Engineer: The target is a BLUF domain-containing protein from Pseudomonadota.

Target sequence: MDMSDLACWMYISRATILREDADQAIDAIVAVSRPRNAALQITGALVFSGDSFAQAIEGPAEAVAELRALIARDMRHAELMTVADGEQSSRDFASWSLAYSGTAHFVAREIERIRAAIHSEPYHSQRDLRRLLGELSS

Starting minibinder: MKLKVFRWGDYLVGKAIVKAKDEKGRERTRLIILVVEVFGKLSKEDIEEAIKAMKKIAENPDKYDEVELLGKKVKVTLSWLR

Predicted complex (target, then binder):
């Protein structure tokens, strides 16, 4: 696999999953995603805040593009907003994981703040989401 | 137990990864997030005190709904790593 084609994509979306169904839905997402992403050489982190998903994926450019298209069609979320995409020189994540699934107000508030600022402060939004995913996954 | 403490804007955030039993008695890895709003600068002594208090909370995560940290009330938030 040619690592010079390493790509990344980060997004925030609004979850369509009711909170009462969240544990089952998140378990189902992880059960499919973990083996698929390992097979595609995709690393990254997924966060679920009850209201929103946020994720970074990184890996071979073709695999990232295929997974991005799959995620964009997934009915478990809507209002998908890209925070960052493009080539990168090295991976930020050792594996793919669900870094956080919970009810901490801090996590939900920071995702919403970042979402609200994507257009007005795109550099800060990208930096802050990358940092949030990194802190929660490490 | 691993505890990481970091500053995020006006917040001091503690993240702890512990082993704890879930509702069905299974031992699982648990993520604890503690957040305290701070204004101004924290001394190294304040940070060390906060780390010590966060460690005590993380050792007994089910005993606390709200605690005092650096003179402020802090809600304890728990999740399970999957």
């Amino acid at each position: 696999m040619d690592m010079s084609d390493l790509a990344c994509w980060m997004y925030i979306s609004r979850a369509t999953i009711l909170r009462e169904d969240a544990d089952q839905a998140i378990d189902a997402i992880v059960a499919v995603s973990r083996p698929r992403n390992a097979a595609l050489q995709i690393t990254g982190a997924l966060v679920f805040s009850g209201d929103s998903f946020a994720q970074a994926i990184e890996g071979p450019a073709e695999a990232v593009a295929e997974l991005r298209a799959l995620i964009a069609r997934d009915m478990r979320h809507a209002e998908l907003m890209t925070v960052a995409d493009g080539e990168q020189s090295s991976r930020d994540f050792a594996s793919w994981s669900l870094a956080y699934s919970g009810t901490a107000h801090f996590v939900a508030r920071e995702i919403e703040r970042i979402r609200a600022a994507i257009h007005s402060e795109p550099y800060h939004s990208q930096r802050d989401l990358r940092r949030l995913l990194g802190e929660l996954s490490s | 137990m691993k505890l990481k403490v970091f500053r995020w804007g006006d917040y001091l955030v503690g993240k702890a990864i512990v082993k704890a039993k879930d509702e069905k008695g299974r031992e699982r890895t648990r993520l604890i997030i503690l957040v305290v709003e701070v204004f101004g600068k924290l001394s190294k002594e304040d940070i060390e005190e906060a780390i010590k208090a966060m460690k005590k909370i993380a050792e007994n995560p089910d005993k606390y709904d709200e605690v005092e940290l650096l003179g402020k009330k802090v809600k304890v938030t728990l999740s399970w790593l999957r």

Analyst: All structures and binding effects here are computed predictions, not measurements.

Engineer: Does the binder's Leu31Val variant outperform the starting design?

Analyst: No, predicted binding is on par. Both side chains rest against the target's Tyr100, so shortening this one preserves the contact. The starting design remains the current lead.

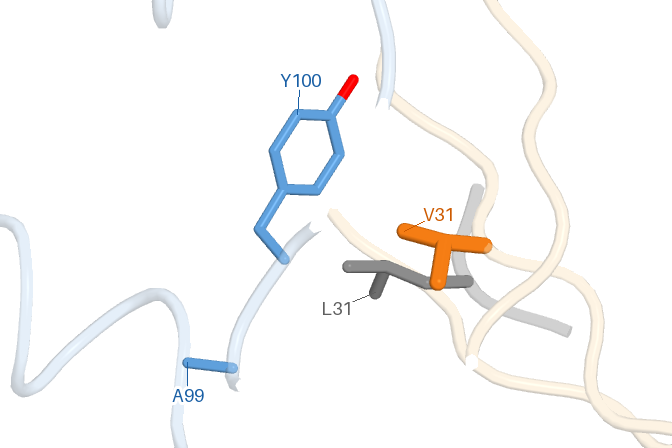
Leu31Val, with the old side chain gray, the new one orange, and target residues Ala99 and Tyr100 blue. Here and below, any dashes link polar atoms that lie close in one sampled model; the description keeps to bonds found in a majority of the models.

Engineer: How would you describe the impact of Phe6Gln with Lys15Ile?

Analyst: Strongly negative, the predictions say, so neither is kept. In the current lead, Phe6 lies against target Glu135, and Lys15 hydrogen-bonds to the target backbone at Glu135 and Ser138. Isoleucine's side chain cannot make those bonds, but the variant has no reliable modelled placement, and either mutation could be responsible.

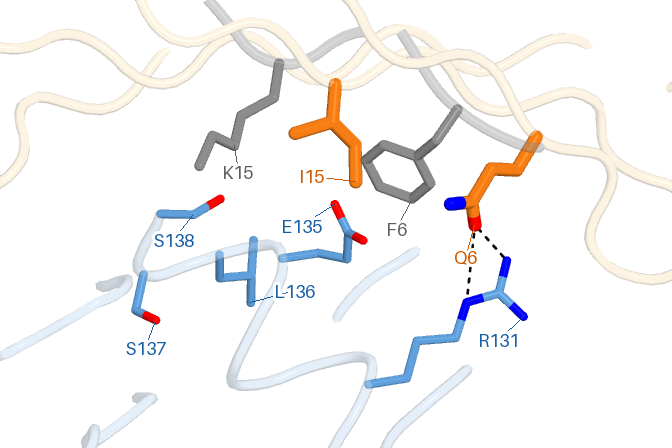
Phe6Gln and Lys15Ile, with target residues Arg131, Glu135 and Ser138.

Engineer: Which direction does binding move with Leu31Ala?

Analyst: It is predicted to stay flat, and Leu31 stays. Alanine loses steady contact with target Tyr100, suggesting that this contact contributes little in this design.

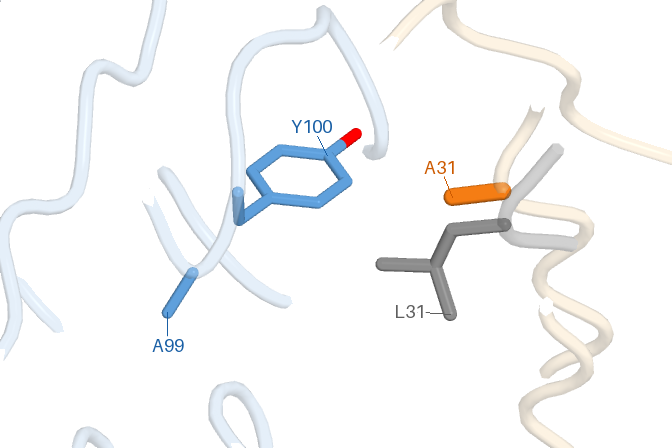
Leu31Ala, with target residues Ala99 and Tyr100.

Engineer: Does Ile33Ala with Leu81Tyr outperform the current lead?

Analyst: No, it is predicted to fall far short and is dropped. Binder Ile33 sits against target Tyr100, while Leu81 only grazes target Ala99. Alanine might leave a cavity, or tyrosine might crowd its neighbours, but the variant cannot be placed reliably enough to tell.

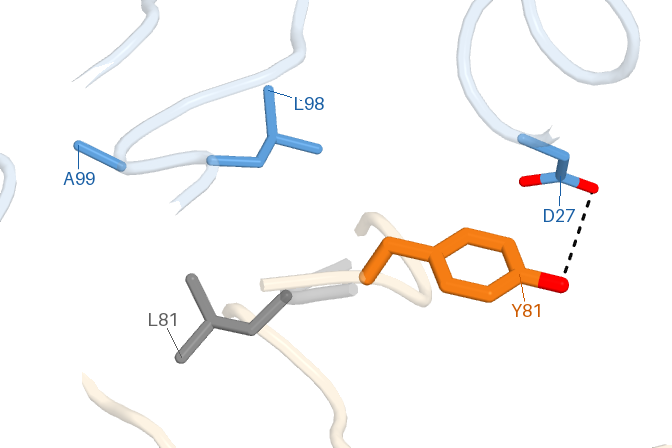
Leu81Tyr, with target residues Asp27, Leu98 and Ala99.

Engineer: What is the impact of Trp8His with Leu81Met?

Analyst: Strongly negative in the predictions, so both are discarded. Binder Trp8 nestles against target Phe106, Glu110, Arg131 and Leu132, and hydrogen-bonds to Glu110. The smaller histidine probably cannot cover that surface, though the variant's placement is uncertain and position 81 changes too.

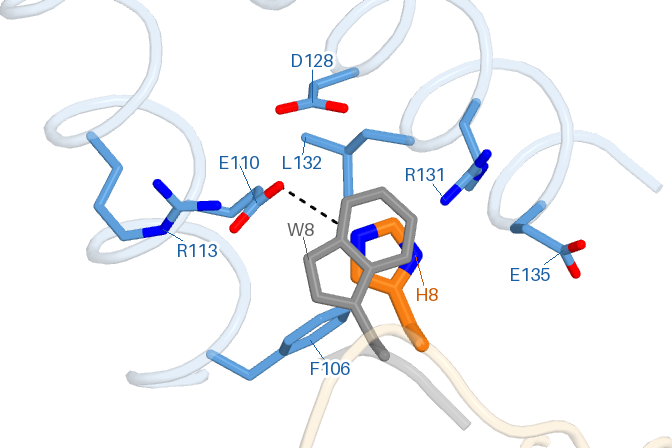
Trp8His, with target residues Phe106, Glu110, Arg131 and Leu132.

Engineer: Which way does binding move with Arg7Glu and Thr77Glu?

Analyst: Upward, as modelled, making this the current lead. Binder position 7 keeps its backbone hydrogen bond to target Arg131. Thr77 touches target Thr103 and Ala104; Glu77 keeps the Ala104 contact and hydrogen-bonds to the backbone of His105. A carboxylate suits the exposed amides at the start of a helix, which may explain the gain, although this pair alone cannot establish that. Binder Lys4 also settles against target Glu135.

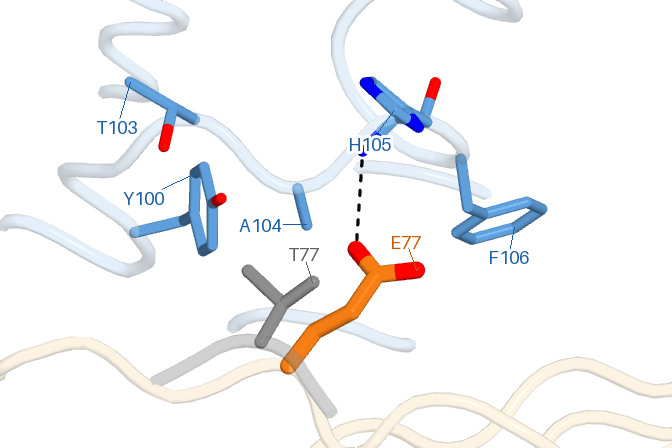
Thr77Glu, with target residues Thr103, Ala104 and His105.

Engineer: Is it correct to say that Arg82Lys outperforms the current lead?

Analyst: No, expected binding is about equal, so Arg82 stays. Lysine retains the salt bridges to target Asp23 and Asp27 and the packing against Ile26 and Leu98. Hydrogen bonds to target Arg34 and Ser101 disappear, apparently at little cost.

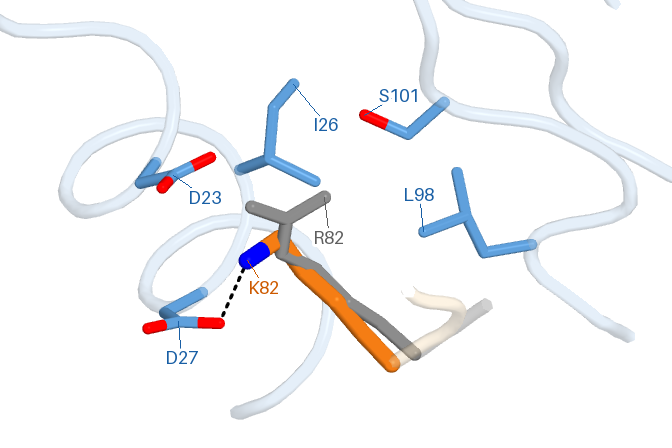
Arg82Lys, with target residues Asp23, Ile26, Asp27 and Leu98.

Engineer: How would you describe the impact of Lys15Glu?

Analyst: Negative, by prediction, so Lys15 is retained. It hydrogen-bonds to the target backbone at Glu135, Leu136 and Ser138 and leans on Leu136, whereas glutamate only brushes Glu135 and Leu136. The carbonyls at this helix end probably favor a positive hydrogen-bond donor. Elsewhere, binder Tyr11 loses its packing against target Arg109, while binder Leu81 gains contact with Tyr100 and Ser101.

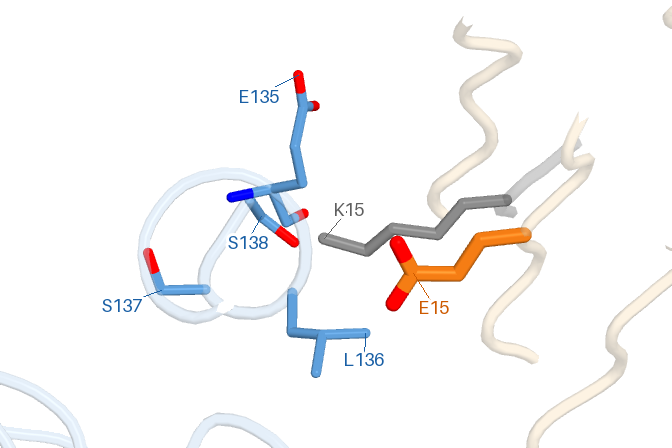
Lys15Glu, with target residues Glu135 through Ser138.

Engineer: Which direction does binding take with Ile33Leu and Ser79Gly?

Analyst: Sharply upward in the predictions, and this becomes the current lead. Binder position 33 trades packing against target Tyr100 for glancing contact with Ala104, Phe106 and Val107. Position 79 skims target Tyr100, Ser101 and Gly102 before and after. Those contacts don't explain the gain.

Farther away, binder Lys24 forms a salt bridge with target Asp23, and binder Arg26 with Asp23 and Asp27, while binder Lys4 and Lys15 lose some contacts. The binder may sit differently, but neither mutation can be credited alone.

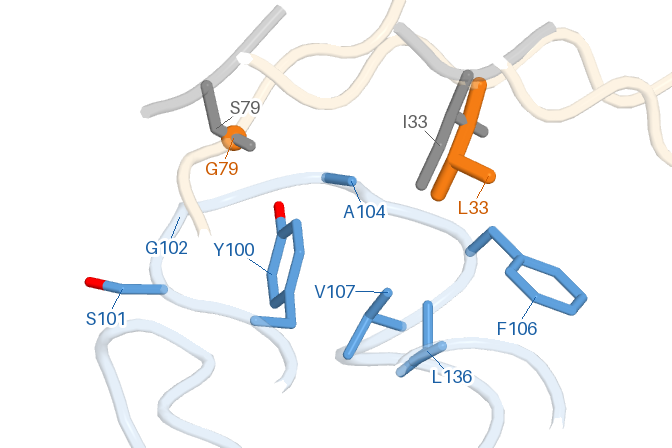
Ile33Leu and Ser79Gly, with target residues Tyr100, Ser101, Gly102, Ala104, Phe106 and Val107.

Engineer: Does Tyr11Glu with Ile17Glu outperform the current lead?

Analyst: Yes, it is predicted to bind better, and both mutations carry forward. Binder position 11 goes from lying against target Arg109 to forming a salt bridge with it. Position 17, previously without steady contact, now grazes target Leu136 and Ser138, and binder Lys4 gains hydrogen bonds to the target backbone at Glu135 and Ser138. The charge pairing plausibly helps, but its effect isn't isolated.

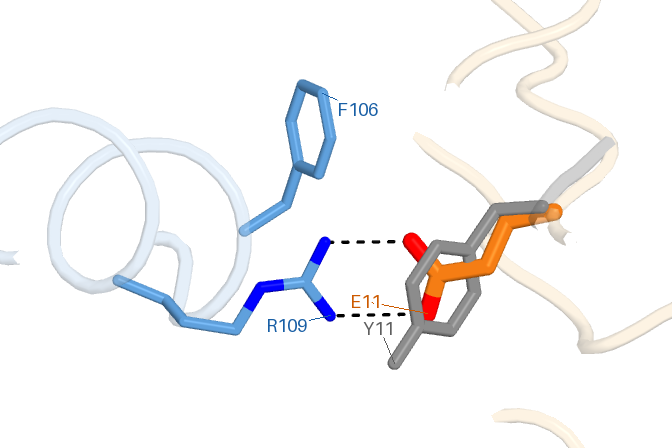
Tyr11Glu, with target residues Phe106 and Arg109.

Engineer: What impact does Glu7Arg have?

Analyst: Negligible, as computed, so Glu7 stays. Either residue bonds to target Arg131 through its own backbone, so the side chain seems to matter little. This reversal suggests that Thr77Glu drove the gain when the two positions changed together.

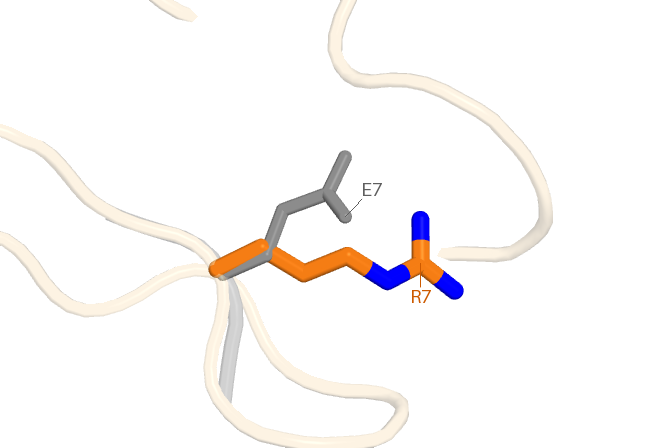
Glu7Arg on the binder, with no target residue close enough to be drawn.

Engineer: Where does binding go with Phe6His and Trp8Asp?

Analyst: Steeply downward, by prediction, and the pair is dropped. Binder His6 keeps only a trace of phenylalanine's contact with target Glu135. Asp8 hardly reaches target Phe106 and Arg131, losing tryptophan's broad packing and its bond to Glu110. Binder Lys4 and Glu7 lose contacts too. Both variants replacing Trp8 fare far worse, which points to its large ring, though each carries another mutation.

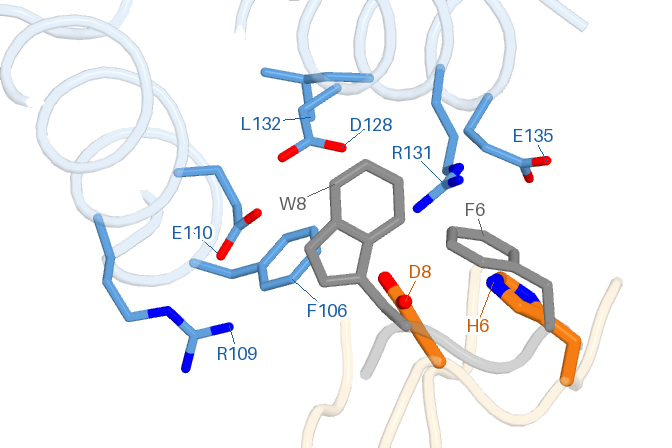
Phe6His and Trp8Asp, with target residues Phe106, Glu110, Arg131 and Glu135.

Engineer: Does Lys15Arg with Arg82Tyr beat the current lead?

Analyst: No, predicted binding is comparable, and neither is adopted. Binder Arg15 still bonds to the target backbone at Glu135 and Leu136, though no longer at Ser138. Tyr82 replaces the salt bridge to target Asp27 with a hydrogen bond, keeping the Val30 and Leu98 packing and its backbone bonds to Arg34 and Leu98. The preserved contacts may be enough, even though binder Lys4 loses a bond to Ser138 and binder Arg26 its bridge to Asp23.

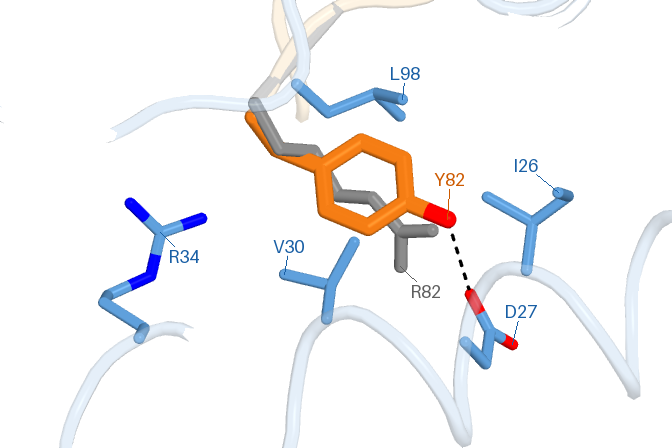
Arg82Tyr, with target residues Asp27, Val30, Arg34 and Leu98.

Engineer: How would you describe the impact of Leu31Val on the current lead?

Analyst: Positive, according to the predictions, so it carries forward. Valine rests against target Tyr100 just as leucine does, leaving the gain unexplained by contacts. The same mutation is neutral in the starting design, so its effect appears to depend on the surrounding sequence.

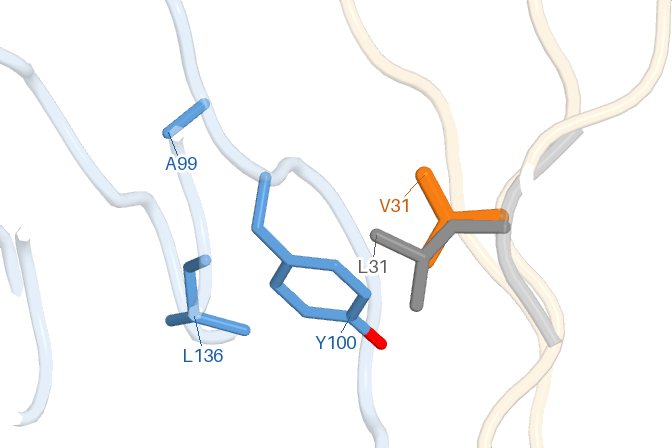
Leu31Val, with target residues Ala99, Tyr100 and Leu136.

Engineer: Which direction does binding move with Leu78Met?

Analyst: Nowhere; the prediction stays flat, and Leu78 remains. Both residues hydrogen-bond to target Tyr100 through the binder's backbone, which probably makes the swap easy to tolerate.

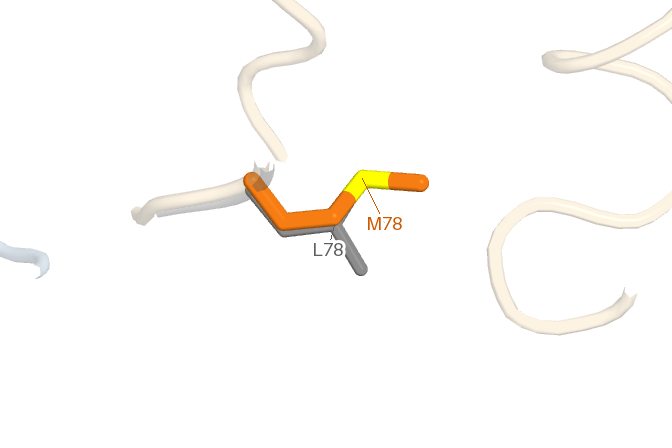
Leu78Met on the binder, with no target residue near enough to be shown.

Engineer: Does Glu17Arg with Leu81Met outperform the current lead?

Analyst: No, modelled binding is on par, so neither is kept. Binder position 17 stays at the fringe, near target Ser138, with either charge. Met81 keeps leucine's contact with target Ala99 and adds Ser137. Any benefit may be offset as binder Arg82 nears the like-charged target Arg34 and binder Lys4 loses its bond to the Ser138 backbone.

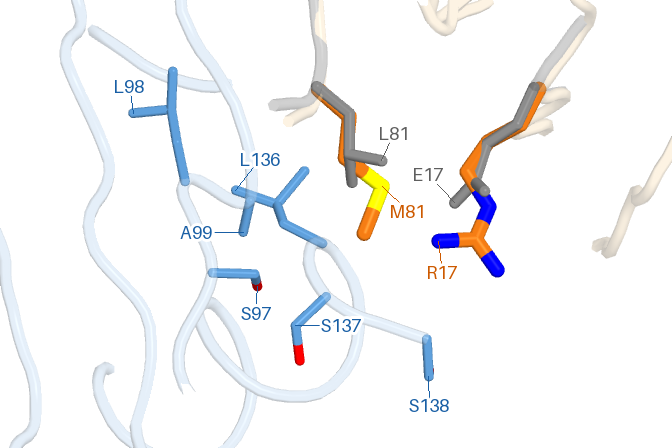
Glu17Arg and Leu81Met, with target residues Ala99, Leu136, Ser137 and Ser138.

Engineer: Which design is best overall?

Analyst: The one carrying Arg7Glu, Tyr11Glu, Ile17Glu, Leu31Val, Ile33Leu, Thr77Glu and Ser79Gly. It is predicted to bind far better than the start, with a confidently modelled interface.

Final sequence: MKLKVFEWGDELVGKAEVKAKDEKGRERTRVILLVVEVFGKLSKEDIEEAIKAMKKIAENPDKYDEVELLGKKVKVELGWLR

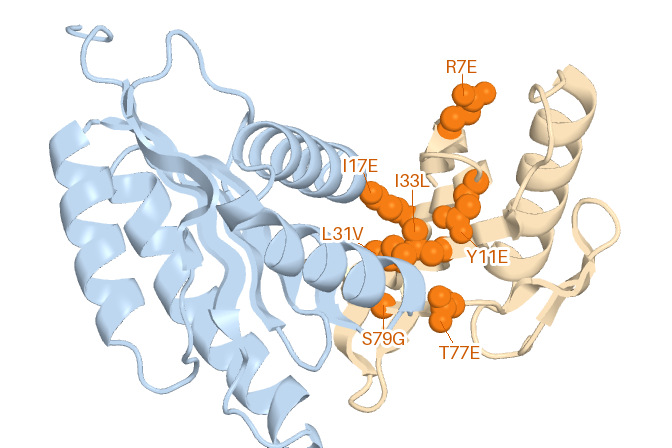
The final complex, with the target pale blue, the binder pale orange, and side chains that differ from the start as orange spheres.

Engineer: What does this target want from a binder?

Analyst: The predictions favor tryptophan at binder position 8, against target Phe106, Glu110, Arg131 and Leu132. Nonpolar binder residues flank it: Phe6 on target Glu135, and Val13 and Val35 on target Phe106. They also favor complementary charges, with positive donors at binder positions 4 and 15 for the target's C-terminal end, and arginines at 26, 28 and 82 for target Asp27. Position 82 also tolerates lysine, or tyrosine alongside Lys15Arg. Glutamates at 11 and 77 suit target Arg109 and His105, respectively.

Around target Tyr100, the favored binder combines Val31 with the Leu33 and Gly79 pair, while positions 78, 80 and 82 supply backbone hydrogen bonds. Positions 7 and 17 appear to accept either charge. The predictions argue against an acidic residue at 15 and, on the evidence of paired mutations only, against smaller polar residues at 6 and 8 or alanine at 33 with tyrosine at 81.